The target is GL23466 from Sophophora.

Target sequence: MSSTNLDYENISQRREKLPQDVCRLIMQGRQAKGLSQKDLASKICEKPQVIGDYEAGRGIPKDQVLAKIERIIGIKLRGKNRGMPLETMGKKK

Starting nanobody, numbered sequentially along the chain: QLQLVESGGGLVQPGGSLRLSCEASGFTIRGIFMAWYRQAPGKQRELVAFINFIDQKFYADSVKGRFTISRDNAKNTVYLQMNSLRPEDTAIYYCAKVETLFYGRLKIYWGKGTPVTVSS

Backbone model:
């Protein structure tokens, strides 16, 4: 699927549900940290239902919430490199 | 005790192919970030290919279309298929386990490396 061209055209529109790969990244990234949905929600100061909605692709996502999730699970959830670690994979040990 | 053992390196002519293998022990690679890096003489180690825990794959621009990362969970092994090799691909290639930490920090566990030389 040539999602990058579509993403360019829709970058300013926050009316779409989360793509399924992002939902999977959130869920599995959370599980890899040993966090329940409640635990993750608490770490980002959101209600537990918010994490459940995001993992199921319900509702329209807020960029601020995605950014907070990214910082906890360490994975980019937005942009062309979503699915990669937040930090560059160059010189870290 | 975690170990990563690379193999499959060697001398190859430009345009040739090699398949690198990385056998992991002390952990299972299923659902883990795994990567290949390389380091040429006098250069910094650089990311070549990365596979995340949902099997999305990423490549450095210099190798896109020529290299393919894959994993075989049953053999606990990660592969790097290198086609259309060029002299600039000459380097020591390292397998890596990449752990994401809180707040975007990384911890990388390195293999010992396998040398690849592309020369006529």

All structures and binding outcomes here were computed, and none was measured.

## Step 1: Positions 103 and 108

Carrying Tyr103→Gln/Ile108→Leu in CDR3, the binder was predicted to bind better than the starting design. Tyr103 had made a backbone hydrogen bond with target Arg71 and rested against Ile72, whereas Gln103 only grazed Arg71. Leu108 reached target Lys92, where isoleucine had found no steady partner. The binder's framework also engaged this C-terminal tail further, Tyr37 and Arg45 at Lys92 and Gln44 at Lys91. This variant became the template, the base for further swaps.

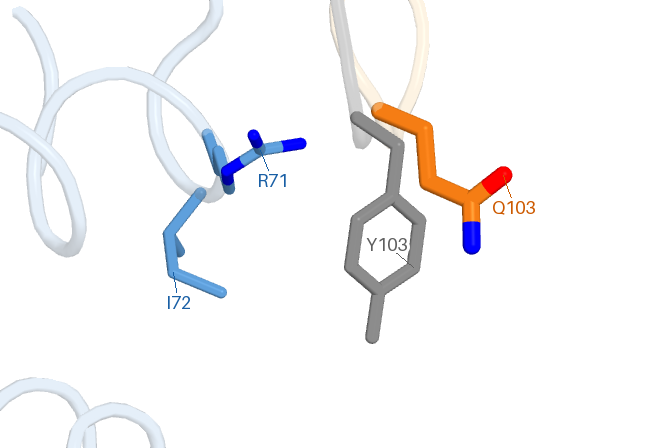
Tyr103→Gln near target Arg71 and Ile72, with the old side chain gray, the new one orange and target residues blue. Only one of the repeated predictions is pictured each time, with dashes for its possible hydrogen bonds; a bond that most other predictions lack is treated as absent in the text.

## Step 2: Position 104

For this binder, Gly104→Asp in CDR3 was predicted to hinder binding severely. The glycine's backbone hydrogen bond with target Glu87 gave way to contact with Leu86, and some framework contacts with the tail disappeared. Aspartate may have restricted the loop's shape or been repelled by Glu87. The template kept glycine.

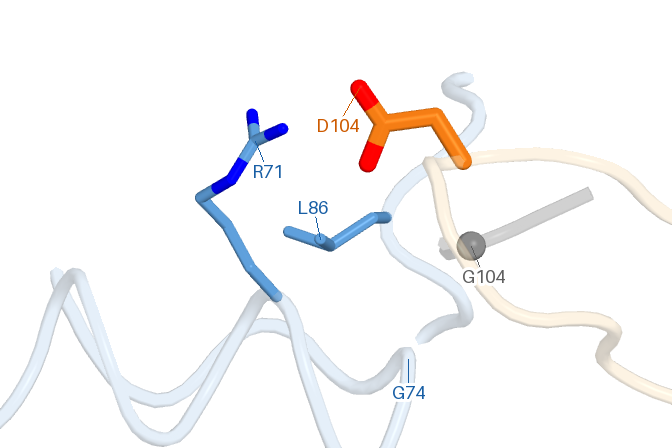
Gly104→Asp with target Arg71, Gly74 and Leu86.

## Step 3: Position 106

Binding was modelled for Leu106→Gly in CDR3, which hurt it badly. Leucine had lain against target Pro85 and Glu87, with its backbone hydrogen-bonded to the latter. Glycine merely brushed Glu87, and the framework lost contacts with target Lys91 and Lys92. The leucine side chain probably braced CDR3 against the tail, and it stayed.

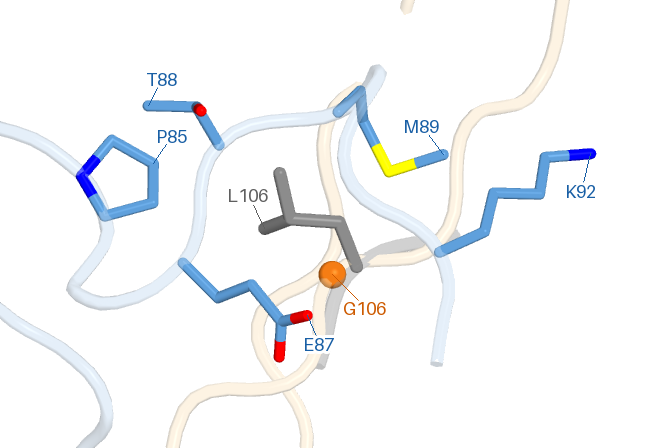
Leu106→Gly with target Pro85, Glu87, Met89 and Lys92.

## Step 4: Positions 50 and 54

Variant Phe50→Leu/Ile54→Trp, in CDR2, showed a loss in predicted affinity. Phe50 had spanned target Met84, Pro85 and Met89, but leucine reached only Pro85. On the target helix, Trp54 kept Arg24 and Leu25 while losing isoleucine's contact with Asp21. Either swap could have been responsible, and neither was kept.

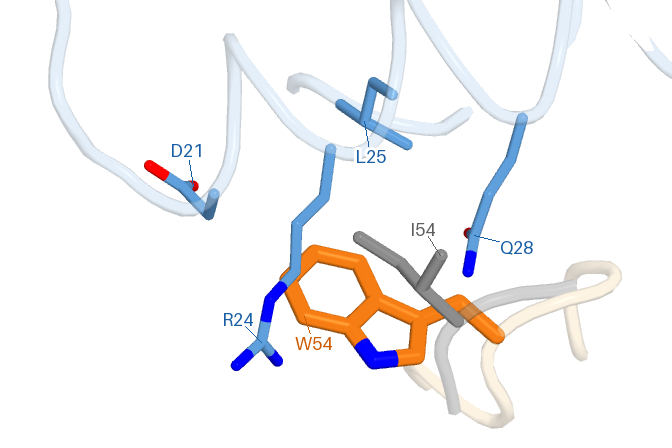
Ile54→Trp with target Asp21, Arg24, Leu25 and Gln28.

## Step 5: Positions 56 and 105

Gln56→Tyr/Arg105→Thr rendered the binder far less potent than the template in the prediction. In CDR2, Gln56 had hydrogen-bonded to target Asp21, against which tyrosine only rested. In CDR3, threonine lost Arg105's faint contact with target Glu87. Both swaps thus altered partners of acidic residues, a plausible cost, and both were dropped.

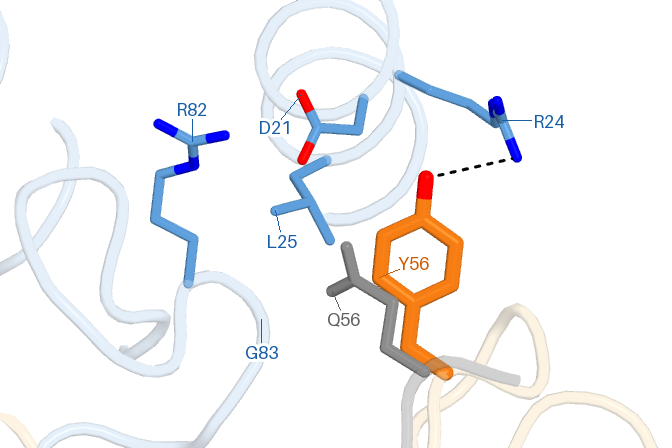
Gln56→Tyr with target Asp21, Arg24, Leu25, Arg82 and Gly83.

## Step 6: Positions 58 and 100

Phe58→Arg/Thr100→Ile seemed not to matter for predicted binding. In CDR2, Arg58 kept target Met84 and traded contact with Gly83 for a hydrogen bond to the Arg82 backbone. In CDR3, Ile100 added target Gly74 and Ile75 to threonine's contacts, and the backbone of binder Leu101 bonded to target Lys33. A gain and a loss may have cancelled. The template was unchanged.

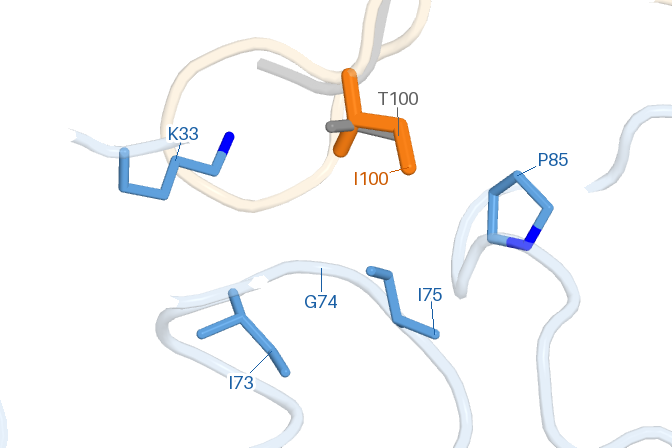
Thr100→Ile with target Lys33, Gly74, Ile75 and Pro85.

## Step 7: Position 103

Carrying Gln103→Ile, the binder was impaired in predicted binding relative to the template. Both residues only skimmed target Arg71, so the local contacts did not explain the result. Farther away, the framework lost contacts with target Met89, Gly90 and Lys91. Glutamine stayed.

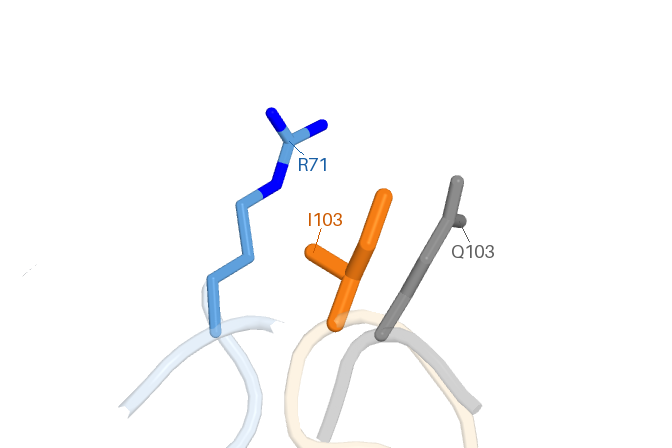
Gln103→Ile with target Arg71.

## Step 8: Position 53

For this binder, Phe53→Leu in CDR2 helped predicted binding. Leucine retained target Leu25, Gln28 and Ile75 and gave up Gly29, while binder Ile54 gained Gln28. A smaller hydrophobic side chain may have let the loop settle better against the helix. Leu53 entered the template.

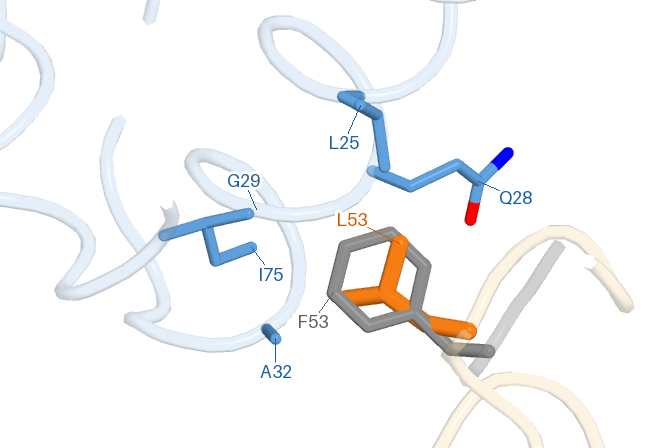
Phe53→Leu with target Leu25, Gln28, Gly29 and Ile75.

## Step 9: Positions 35 and 50

Variant Ala35→Met/Phe50→Trp showed a large loss in computed affinity. Ala35 in CDR1 had lightly touched target Met89, while methionine made no lasting contact. Trp50 kept target Pro85 and picked up Met84 and Thr88 but lost Met89, and framework hydrogen bonds to the tail broke. The combined bulk may have displaced Met89. Neither swap was kept.

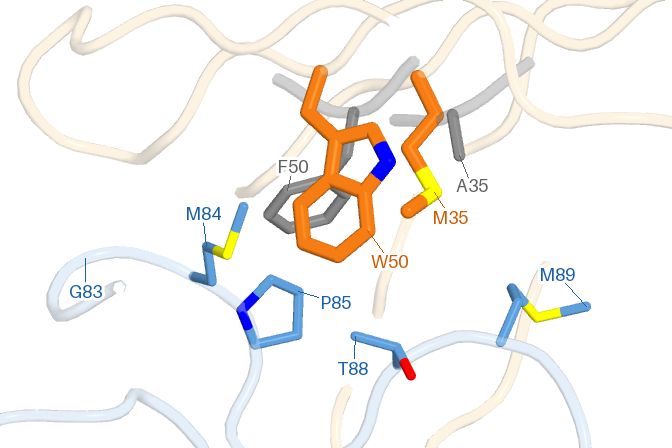
Ala35→Met/Phe50→Trp with target Met84, Pro85, Thr88 and Met89.

## Step 10: Position 50

Phe50→Arg left the binder about as potent as the template in the prediction. Arginine held target Pro85 but not Met89, and binder Phe33 gained target Met84. An aromatic ring was apparently not essential here. Framework hydrogen bonds to the tail broke again, so their loss alone did not reliably signal a poorer design. The template kept Phe50.

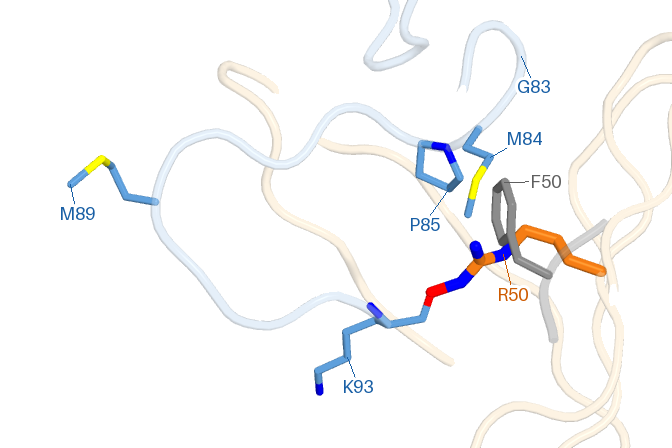
Phe50→Arg with target Met84, Pro85 and Met89.

## Step 11: Position 58

Phe58→Leu seemed to hurt modelled binding. The ring had covered target Gly83 and Met84, whereas leucine met only Met84, and framework contacts with target Gly90 and Lys92 were lost. A flat ring probably suited the exposed backbone at glycine better than a branched chain did. Phe58 stayed.

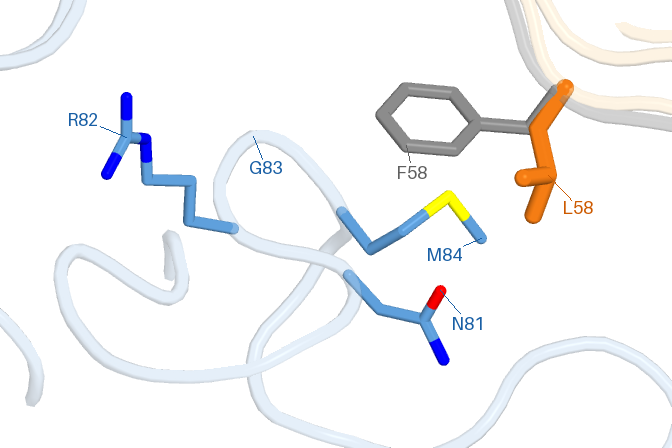
Phe58→Leu with target Asn81, Arg82, Gly83 and Met84.

## Step 12: Positions 54 and 58

Carrying Ile54→Tyr/Phe58→Trp, the binder was greatly impaired in predicted binding. Tyr54 gained a hydrogen bond to the backbone of target Asp21 but lost Arg24. Trp58, like leucine before it, lost target Gly83. The larger side chains may have fitted poorly, although their effects could not be separated. Both were dropped.

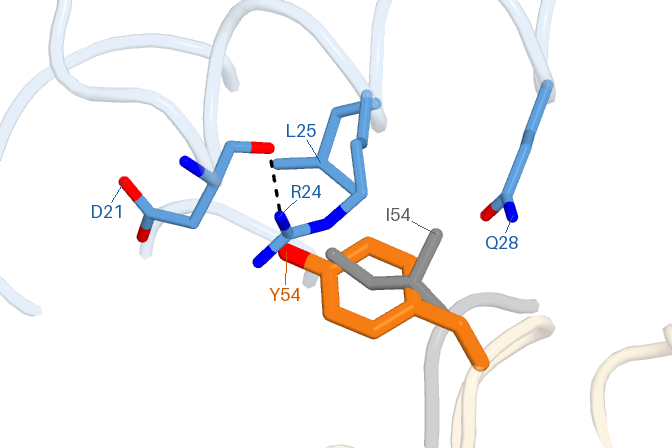
Ile54→Tyr with target Asp21, Arg24, Leu25 and Gln28.

## Step 13: Position 54

For this binder, Ile54→Leu was predicted to hinder binding. Leucine touched target Asp21, Arg24, Leu25 and Gln28 just as isoleucine had, though the framework's hold on the tail loosened. The local contacts offered no explanation, but isoleucine's branching near the backbone may have mattered. Ile54 stayed.

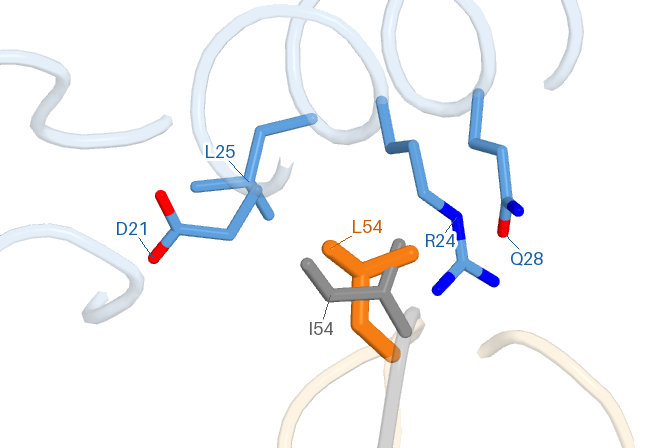
Ile54→Leu with target Asp21, Arg24, Leu25 and Gln28.

## Step 14: Positions 31 and 100

Binding was modelled for Gly31→Asn/Thr100→Ile, which helped it. Asn31 in CDR1 reached target Gln28, where glycine had made no steady contact. Ile100 gave up threonine's side-chain hydrogen bonds to target Lys33 and Ile73, kept the backbone bond to Lys33 and added hydrophobic contact with Ile75. Binder Leu101 also bonded to Lys33, while CDR3 lost backbone bonds with target Arg71 and Glu87. Neither swap was tested alone, so the credit went to the pair, and both entered the template.

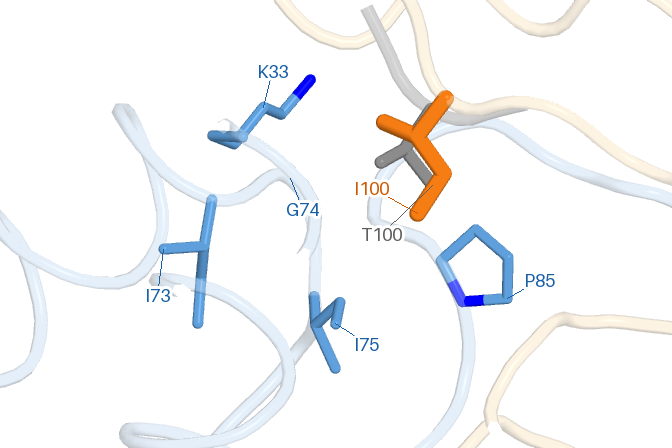
Thr100→Ile with target Lys33, Ile73, Gly74, Ile75 and Pro85.

## Step 15: Position 35

Variant Ala35→Trp showed a loss in predicted affinity. Tryptophan pressed against target Pro85 and Met89, making more contact than alanine had, but binder Tyr37 and Arg45 lost their hydrogen bonds to the tail. As in step 9, bulk here may have taken space the tail needed. Alanine stayed.

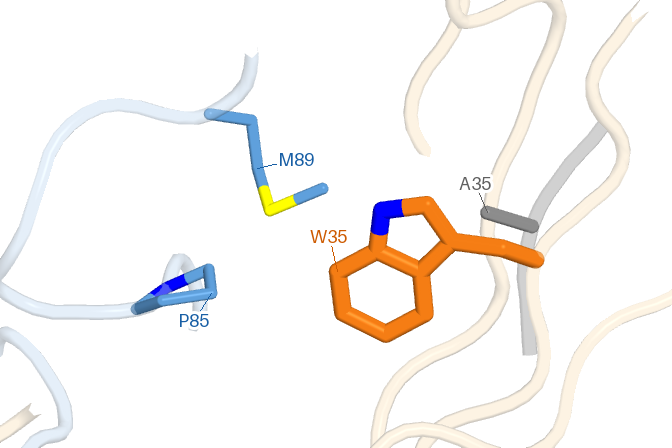
Ala35→Trp with target Pro85 and Met89.

## Step 16: Position 103

Gln103→Tyr, restoring the starting residue, left the binder's predicted potency about equal to the template's. Neither residue held a steady contact with the target. This suggested that Leu108 had driven the gain in step 1, although the binder had since changed elsewhere. The template kept Gln103.

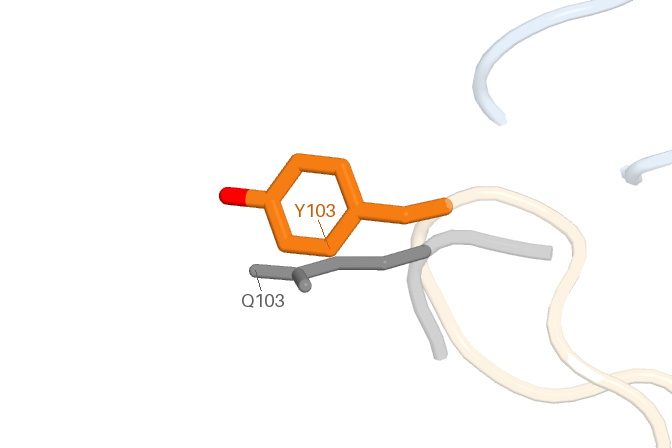
Gln103→Tyr, with no target residue near enough to be drawn.

## Step 17: Position 33

Phe33→Asn in CDR1 seemed to help predicted binding. Phenylalanine had leaned on target Ile75 and Pro85, while asparagine had no steady partner, so the contacts did not explain the gain. With binder Ile100 covering the same residues, the ring may have become redundant or crowded. Asn33 entered the template.

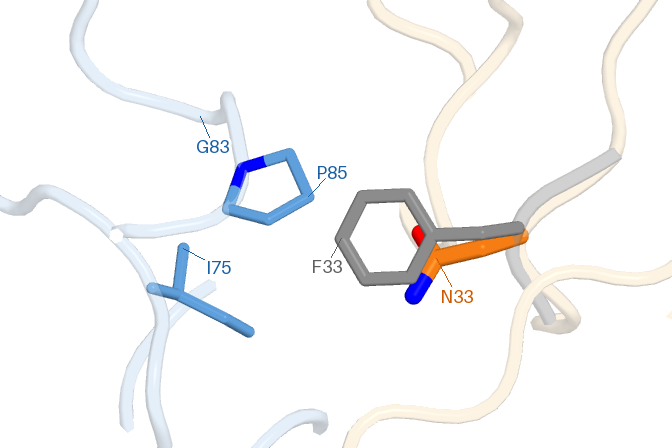
Phe33→Asn with target Ile75, Gly83 and Pro85.

## The resulting design

The best design came from step 17 and was predicted to bind far better than the start, with a confidently modelled interface. It carried Gly31→Asn/Phe33→Asn/Phe53→Leu/Thr100→Ile/Tyr103→Gln/Ile108→Leu.

Final sequence: QLQLVESGGGLVQPGGSLRLSCEASGFTIRNINMAWYRQAPGKQRELVAFINLIDQKFYADSVKGRFTISRDNAKNTVYLQMNSLRPEDTAIYYCAKVEILFQGRLKLYWGKGTPVTVSS

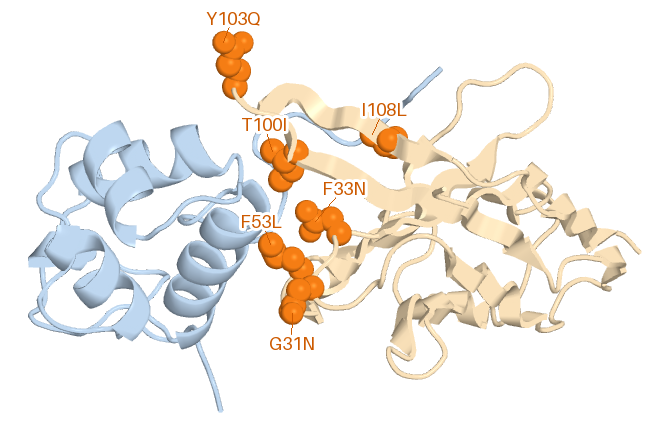
The whole final complex, with the target pale blue, the binder pale orange and side chains that differ from the start as orange spheres.

## What the predictions favored

Against the target helix from Asp21 to Gln28, the predictions favored medium-sized aliphatic side chains, binder Leu53 and Ile54, with Gln56 as a hydrogen-bond partner for Asp21. Near target Ile75 and Pro85, they favored hydrophobic Ile100 in a binder that also carried the small, polar Asn31 and Asn33.

Along the target's tail, they favored binder Phe58 over Gly83 and Met84, Leu106 against Pro85, and Leu108 against Lys92. Binder Phe50 also lined this stretch, though arginine was tolerated there. Framework Tyr37, Arg45 and Leu47 hydrogen-bonded to the tail's backbone.

The predictions argued against bulk at binder position 35, leucine at 54 or 58, isoleucine at 103, aspartate in place of Gly104, and removal of the Leu106 side chain. Larger aromatics at 50, 54, 56 and 58 also fared poorly, although each was tried only alongside another swap.